# Fitting a nanobody to a halobacterial output domain

A site that mixes greasy side chains, acidic groups and exposed strand backbone poses a chemical problem: a binder must cover the nonpolar surface without burying polar groups unpartnered. The target here was a halobacterial output domain-containing protein from Salinarchaeum. Every structure and outcome was computed by a prediction model, and none was measured in an assay.

Target: MGDNGATPASVRVVRSLADAQGMDPSELTFRLGDVIDTDALDAMAAHDGNGWELSFEVEDHEVRVVPGEPIVVDGTEYH

Starting nanobody: QVQLQESGGGLVQAGGSLRLSCTASGRTISDLAIGWFRQAPGKDREFVAAIRWSVRLIDNAGSVKGRFTISRDNAKNTVYLQMNSLKPEDTAVYYCAARDRSLSFDPEEYDYWGQGTQVTVSS

Here is the predicted structure of the unmutated complex.
């Protein structure tokens, strides 16, 4: 039962971006909410079977979010 | 107030490509989230793709997977939907819509709508 379903997609995106840059999340200088509505992202990511893909750029990183899959930053999966 | 005008629809053979355009007037698209929705006969409108700034949201479910891309040209105040490898199931009226908030899947969240452009894909 490793997945409690509590970690929002927006939090996972921030964590993945920090990991991609070798940083702690508190060291990031961007705000994800300036790029995308994080409440909408979290709600969309929580729905099963939507089959959507979100892609965006933040601080020269390309982020891809697909429901039920790990966050991808610059082609690398982050858990 | 913003007015949206779609163009580029038409009849195309399966496997072909079309580029739809959505040209805005009244406001610049740099301030707006622009989405594409489609409605096939007898079905509800469904989300296809949306863009705001560099953020792209694409319905990648089954039939569309990997075949559509969305882009914009601020100088022409226009958003494009590039549709490749078209299939008969892509036949629908395609609408562009706009809102001045973040991207949304939900057509009811969009305040401004174009008149629609017909895309027909023959087998």
């Amino acid at each position: 039962m490793g997945d409690n379903g509590a970690t929002p997609a927006s939090v996972r995106v921030v964590r993945s971006l920090a990991d991609a840059q070798g940083m702690d999340p508190s060291e990031l200088t961007f705000r994800l909410g300036d790029v995308i509505d994080t409440d909408a992202l979290d709600a969309m990511a929580a729905h099963d079977g939507n089959g959507w893909e979100l892609s965006f750029e933040v601080e020269d990183h390309e982020v891809r979010v697909v429901p039920g899959e790990p966050i991808v930053v610059d082609g690398t999966e982050y858990h | 107030q913003v007015q949206l005008q779609e163009s580029g629809g038409g009849l195309v053979q399966a496997g072909g490509s079309l580029r739809l355009s959505c040209t805005a007037s009244g406001r610049t698209i740099s301030d707006l989230a622009i989405g594409w929705f489609r409605q096939a006969p007898g079905k509800d409108r469904e989300f296809v793709a949306a863009i705001r700034w560099s953020v792209r949201l694409i319905d990648n479910a089954g039939s569309v997977k990997g075949r559509f891309t969305i882009s914009r040209d601020n100088a022409k105040n226009t958003v494009y939907l590039q549709m490749n490898s078209l299939k008969p199931e892509d036949t629908a009226v395609y609408y562009c819509a706009a809102r001045d908030r973040s991207l949304s899947f939900d057509p009811e969240e969009y305040d401004y709508w174009g008149q629609g452009t017909q895309v027909t894909v023959s087998s």

Numbering runs sequentially along each chain, without an antibody scheme. Initially, the binder's CDR2 loop and adjoining framework paired with a target strand, while CDR2 and CDR3 side chains reached the neighboring helical surface. Each trial mutated the best binder so far, the incumbent.

## Trial 1. Phe105Leu

The binder's Phe105, in CDR3, rested against target Met44 and Trp52. Phe105Leu was expected to leave binding about as it was. Leucine kept only the Met44 contact, but the pose shifted, and new hydrogen bonds to target Asp34 and Asp37 may have compensated. The mutation was not kept.

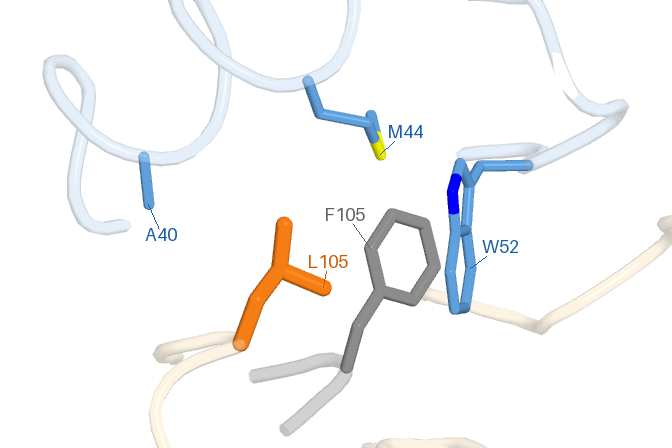
Phe105Leu beside target Ala40, Met44 and Trp52, with the old side chain gray, the new one orange and target residues blue. The close-ups each come from a single predicted structure, whose polar contacts are dashed; the text goes by what most predictions agree on, which may be fewer bonds.

## Trial 2. Ile58Thr

Ile58, in CDR2, formed a backbone hydrogen bond with target Glu53. With Ile58Thr, predicted affinity increased, giving a new incumbent. That bond remained, while binder Arg52 gained a salt bridge and Ser102 a hydrogen bond, both with target Asp37. Threonine stays β-branched while adding polarity, which may suit a strand beside glutamate.

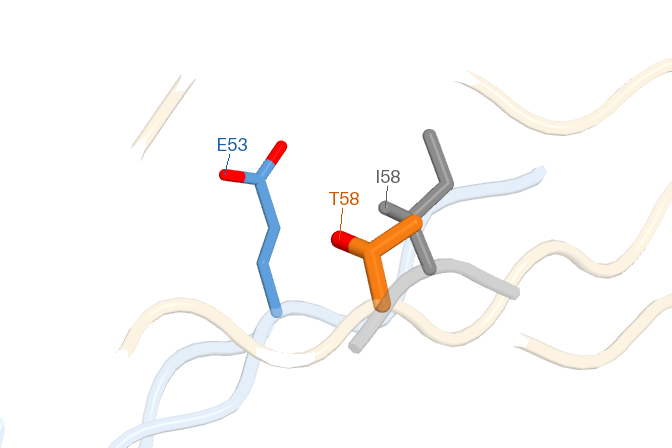
Ile58Thr beside target Glu53.

## Trial 3. Asp59Asn

Asp59, in CDR2, grazed target Gly51. The Asp59Asn variant was predicted to bind about as strongly, so the incumbent stayed. Asparagine also brushed target Trp52, and binder Ser102 lost its hydrogen bond. Charge seemed to matter little at this peripheral position.

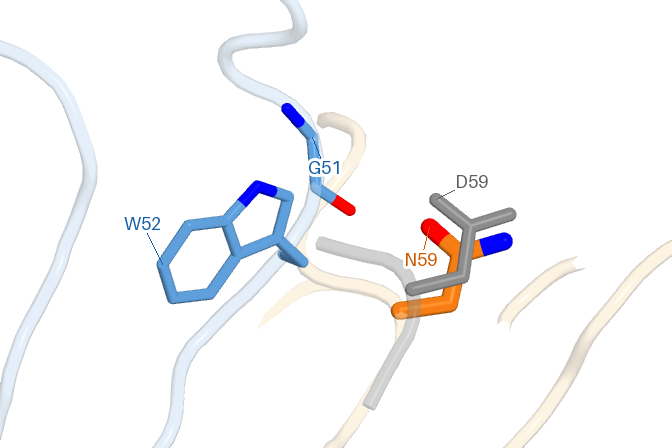
Asp59Asn beside target Gly51 and Trp52.

## Trial 4. Ser54Trp

The binder's Ser54, in CDR2, hydrogen-bonded to the backbone of target Glu57. In this model, Ser54Trp appeared to leave the binder worse at binding, and it was dropped. No reliable pose emerged. The bulky indole may not have fitted where a small hydroxyl had approached the backbone.

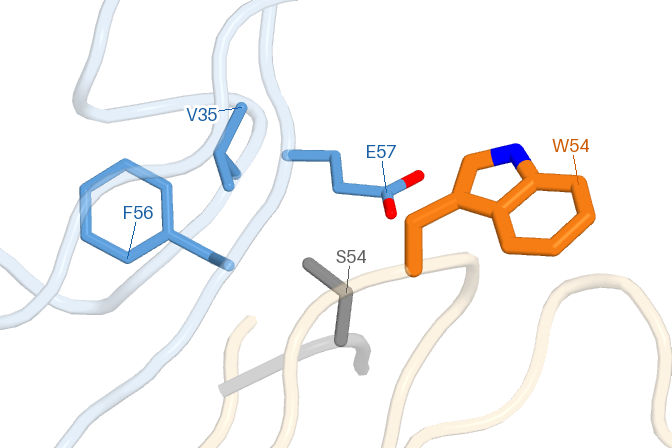
Ser54Trp with target Val35, Phe56 and Glu57.

## Trial 5. Leu57Ile and Ser102Tyr

Binder Leu57, in CDR2, nestled against target Met44, Trp52 and Leu54; Ser102, in CDR3, touched target Ala40 and hydrogen-bonded with Asp37. Together, the mutations were expected to weaken binding, and neither was kept. Isoleucine touched only target Ile36 and Leu54, tyrosine merely lay against Asp37, and the Arg52 salt bridge disappeared. Either change in shape could have been responsible.

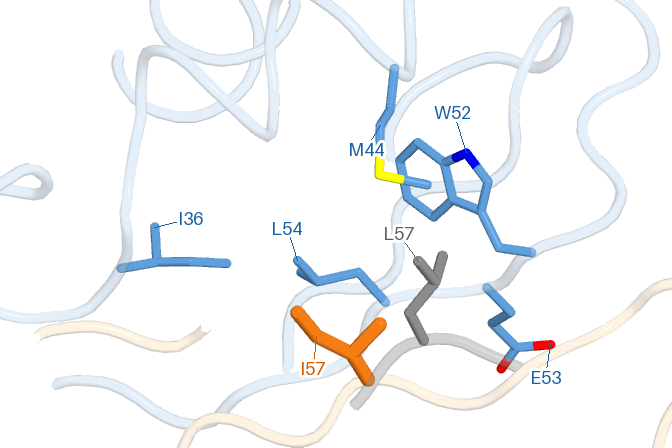
Leu57Ile among target Ile36, Met44, Trp52 and Leu54.

## Trial 6. Phe105Leu

In the Thr58 incumbent, Phe105 touched target Met44, His47 and Trp52. As a result of Phe105Leu, predicted affinity decreased, and phenylalanine stayed. Leucine made no lasting contact, and the compensating bonds of trial 1 did not appear. The ring's reach probably mattered more in this pose.

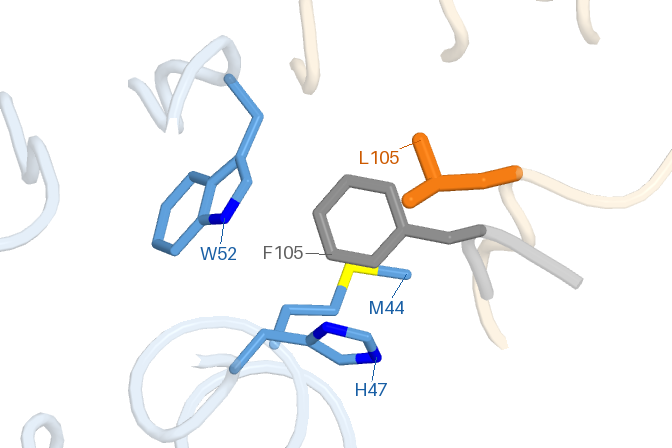
Phe105Leu near target Met44, His47 and Trp52.

## Trial 7. Trp53Phe and Arg56Lys

In CDR2, Trp53 covered target Val35, Ile36 and Asp37, while Arg56 bonded to target Ser55 through both backbone and side chain. The double variant was predicted to bind less strongly and was discarded. Phenylalanine only skimmed target Asp34, and lysine kept just the backbone bond. Both the smaller ring and the missing guanidinium could have contributed.

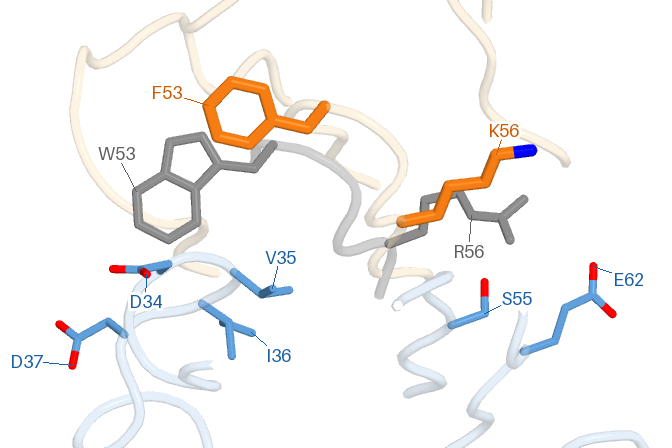
Trp53Phe and Arg56Lys with target Asp34, Val35, Ile36, Asp37 and Ser55.

## Trial 8. Arg52Lys and Leu57Trp

The binder's Arg52, in CDR2, formed a salt bridge with target Asp37, and Leu57 lay against target Met44, Trp52 and Leu54. In this model, the pair appeared to make binding worse, so the incumbent stood. The complex could not be placed with confidence. Crowding by tryptophan was plausible, but inseparable from the lysine's effect.

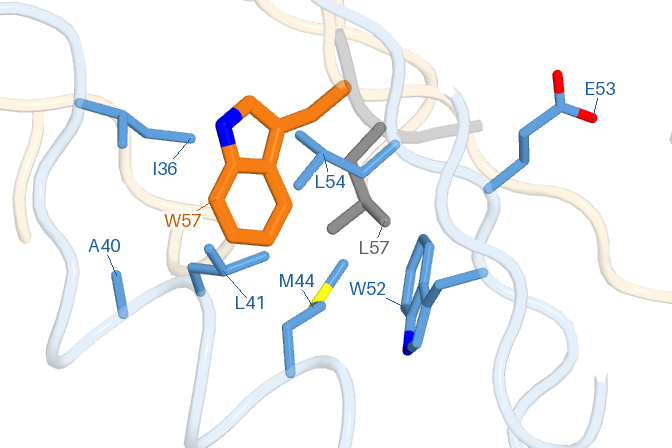
Leu57Trp among target Ile36, Met44, Trp52 and Leu54.

## Trial 9. Arg101Leu

Arg101, in CDR3, made only glancing contact with target Asp37. Arg101Leu was expected to leave binding essentially unchanged and was not adopted. Leucine had no consistent partner, suggesting that this position contributed little.

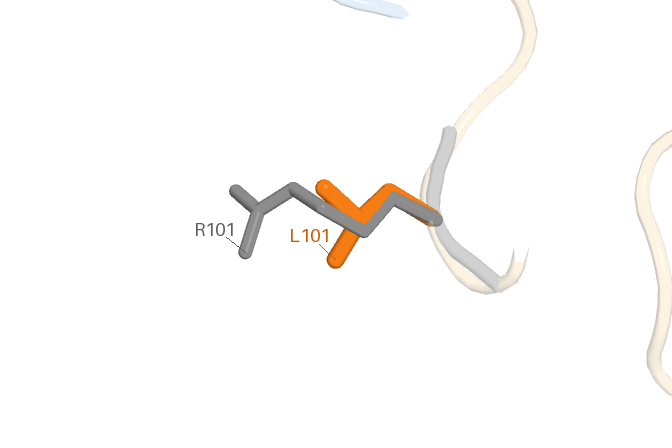
Arg101Leu, with the old binder overlaid on the new pose and no target residue close enough to draw.

## Trial 10. Val55Leu and Asp59Asn

Binder Val55, in CDR2, touched target Ile36, Leu54 and Phe56, while Asp59 grazed target Gly51. With both mutations, computed affinity rose, and both entered the incumbent. Leucine kept valine's partners and also reached target Ala40 and Leu41; asparagine remained peripheral. Since Asp59Asn alone had been neutral, fuller packing of this hydrophobic pocket was the likely cause.

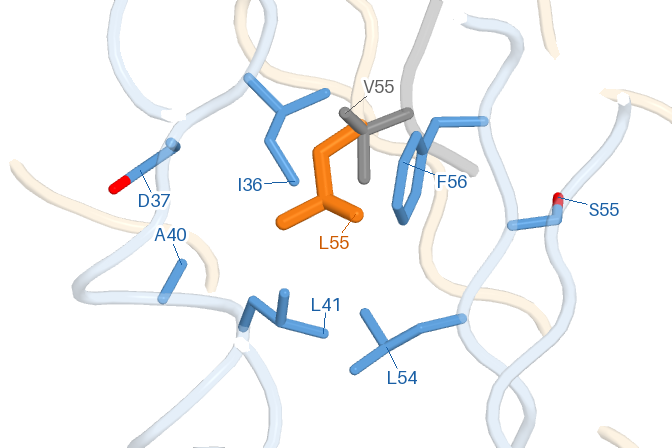
Val55Leu among target Ile36, Ala40, Leu41, Leu54 and Phe56.

## Trial 11. Arg52Asn and Ser102Ile

Binder Arg52 and Ser102 both engaged target Asp37, by salt bridge and hydrogen bond respectively. This variant was predicted to bind about as strongly and was not retained. Neither replacement held a contact, but binder Ser54 now touched target Ile36 and bonded to the Asp37 backbone, perhaps offsetting the losses.

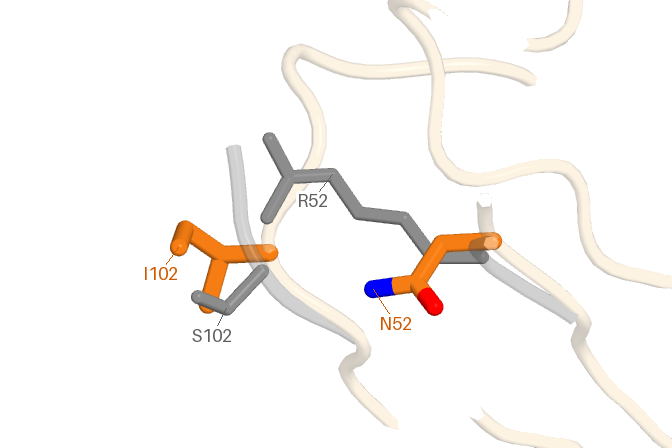
Arg52Asn and Ser102Ile, with the old binder overlaid on the new pose and no target residue close enough to draw.

## Trial 12. Arg52Asn and Phe105Tyr

Binder Arg52 paired with target Asp37, and Phe105 now touched target Met44 and His47. In this model, the mutations appeared to make a better binder, and both were carried forward. Tyrosine lay against target Met44 and Trp52, asparagine brushed Asp37, and binder Ser54 gained the same contacts as in trial 11. Aromatic packing and the resettled CDR2 may both have helped.

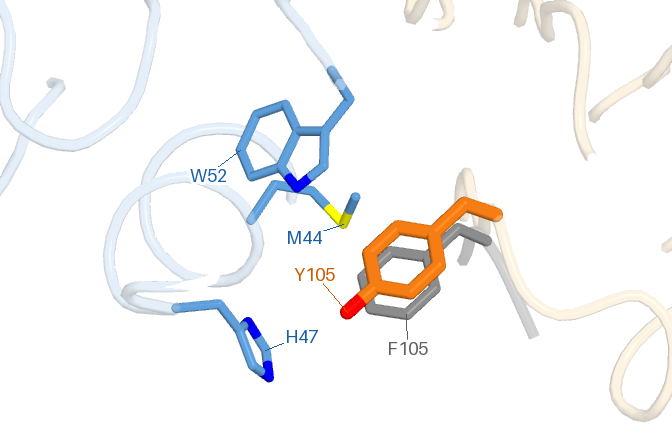
Phe105Tyr beside target Met44, His47 and Trp52.

## Trial 13. Arg56Val and Ser102Leu

Arg56 made its backbone and side-chain bonds to target Ser55, while Ser102 no longer had a regular partner. The pair was expected to weaken binding and was dropped. Valine kept only the backbone bond, leucine found no contact, and binder Tyr105 lost target Met44. As in trial 7, removing arginine's polar tip may have been costly.

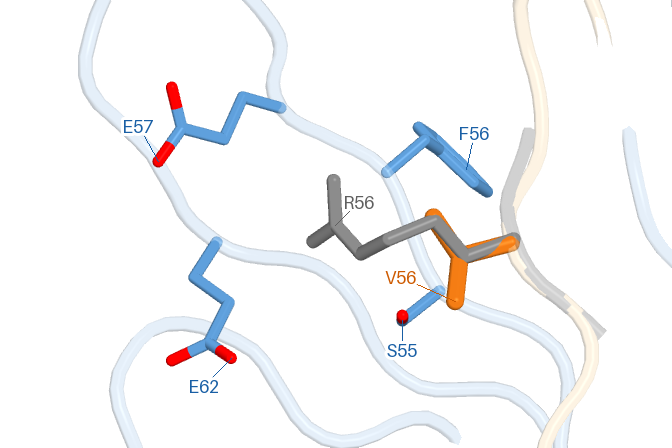
Arg56Val with target Ser55, Phe56, Glu57 and Glu62.

## Trial 14. Leu55Trp and Tyr105Leu

Binder Leu55 occupied the hydrophobic pocket, and Tyr105 covered target Met44 and Trp52. As a result of these mutations, predicted affinity fell sharply, and neither was kept. Tryptophan added a Met44 contact, but Leu105 lost touch with the target, and binder Arg56 lost its side-chain bond to Ser55. An overfilled pocket, the missing ring at 105, or both could explain the fall.

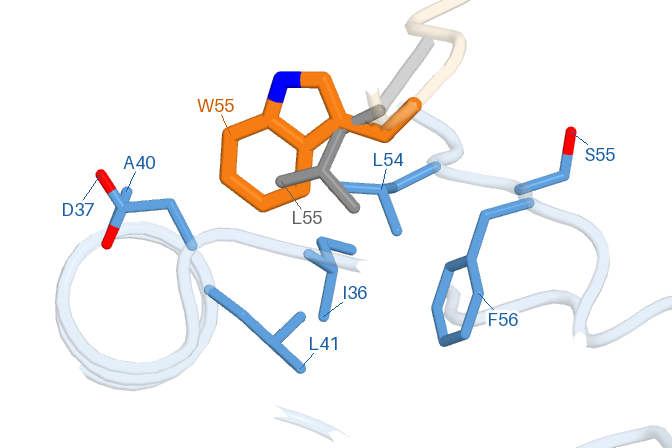
Leu55Trp among target Ile36, Ala40, Leu41, Leu54 and Phe56.

## Trial 15. Arg99Thr and Ser102Leu

Neither Arg99 nor Ser102, both in CDR3, consistently touched the target. The double variant was predicted to bind more strongly and became the incumbent. Threonine made no steady contact, but leucine settled against Asp39 and Ala40 on the target helix. It had not done so in trial 13, so Thr99 may have helped by repositioning the loop; neither mutation was tested alone.

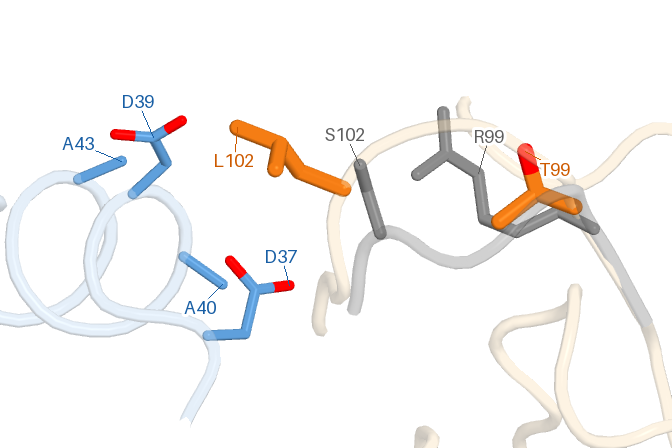
Arg99Thr and Ser102Leu with target Asp37, Asp39, Ala40 and Ala43.

## Trial 16. Arg56Lys and Leu57Glu

Binder Arg56 now had a salt bridge with target Glu62 besides its Ser55 bonds, and Leu57 still met target Met44, Trp52 and Leu54. In this model, the pair appeared to leave the binder far worse at binding, and it was discarded. No dependable pose was found. Burying a carboxylate in a nonpolar patch would be costly, though lysine may have contributed.

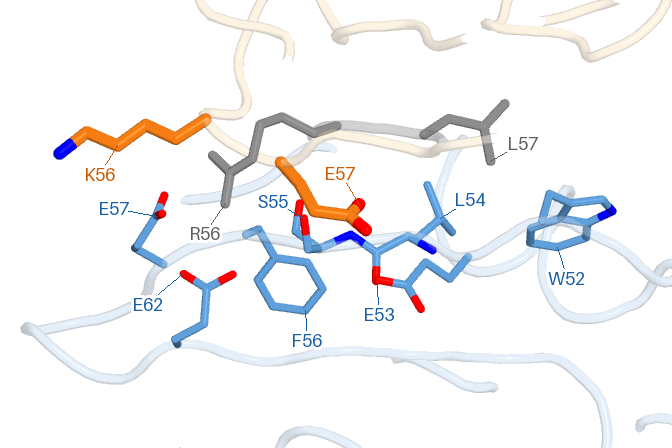
Arg56Lys and Leu57Glu overlaid on the earlier pose, with target Trp52, Leu54, Ser55 and Glu62.

## Trial 17. Leu57Ala and Thr58Val

Leu57 sat in the same nonpolar patch, and Thr58 paired with the backbone of target Glu53. These mutations were expected to weaken binding greatly, and the incumbent stayed. The pose was again uncertain. Alanine probably left the patch underfilled, while valine removed the hydroxyl introduced in trial 2.

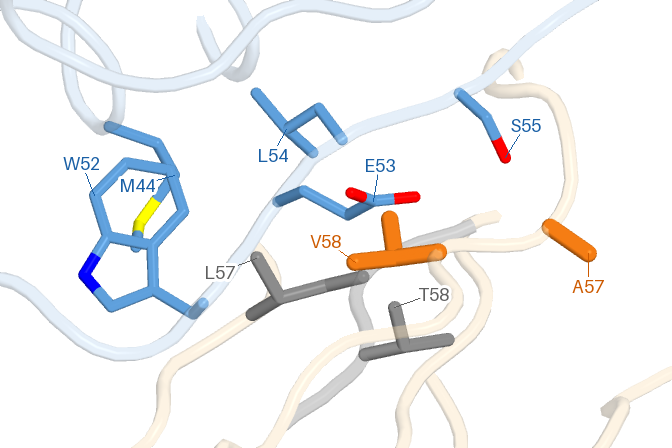
Leu57Ala and Thr58Val overlaid on the earlier pose, with target Met44, Trp52, Glu53 and Leu54.

## What the target wants

The best design came from trial 15 and carried Arg52Asn, Val55Leu, Ile58Thr, Asp59Asn, Arg99Thr, Ser102Leu and Phe105Tyr. Its interface was confidently modelled, and its predicted binding was far better than the starting nanobody's.

Final nanobody: QVQLQESGGGLVQAGGSLRLSCTASGRTISDLAIGWFRQAPGKDREFVAAINWSLRLTNNAGSVKGRFTISRDNAKNTVYLQMNSLKPEDTAVYYCAATDRLLSYDPEEYDYWGQGTQVTVSS

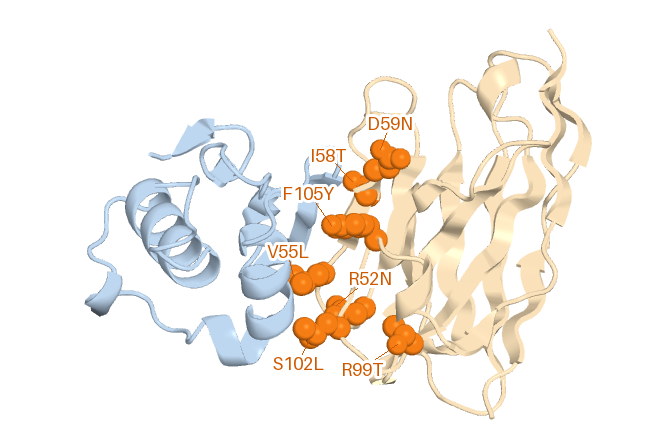
The final complex, with the target pale blue, the binder pale orange and side chains that differ from the start as orange spheres.

The predictions favored backbone pairing of binder residues 56, 58, 60 and 61 with target Ser55, Glu53 and Gly51, with threonine at 58 and an arginine at 56 reaching target Ser55 and Glu62. Beside this strand, they favored leucines at binder positions 55 and 57 to fill the hydrophobic surface between the target's helical region and sheet.

Around that core, the preferred binder had Trp53 over target Val35 to Asp37, a small Ser54, an aromatic ring at 105 against target Met44 and Trp52, and, alongside Thr99, Leu102 on the target helix. Neutral Asn52 sufficed opposite target Asp37.

The predictions argued against tryptophan at binder position 54 and, once Thr58 was present, leucine at 105. Tryptophan at 55 and every replacement of Trp53, Arg56 or Leu57 also fared poorly, although these were tested only in pairs.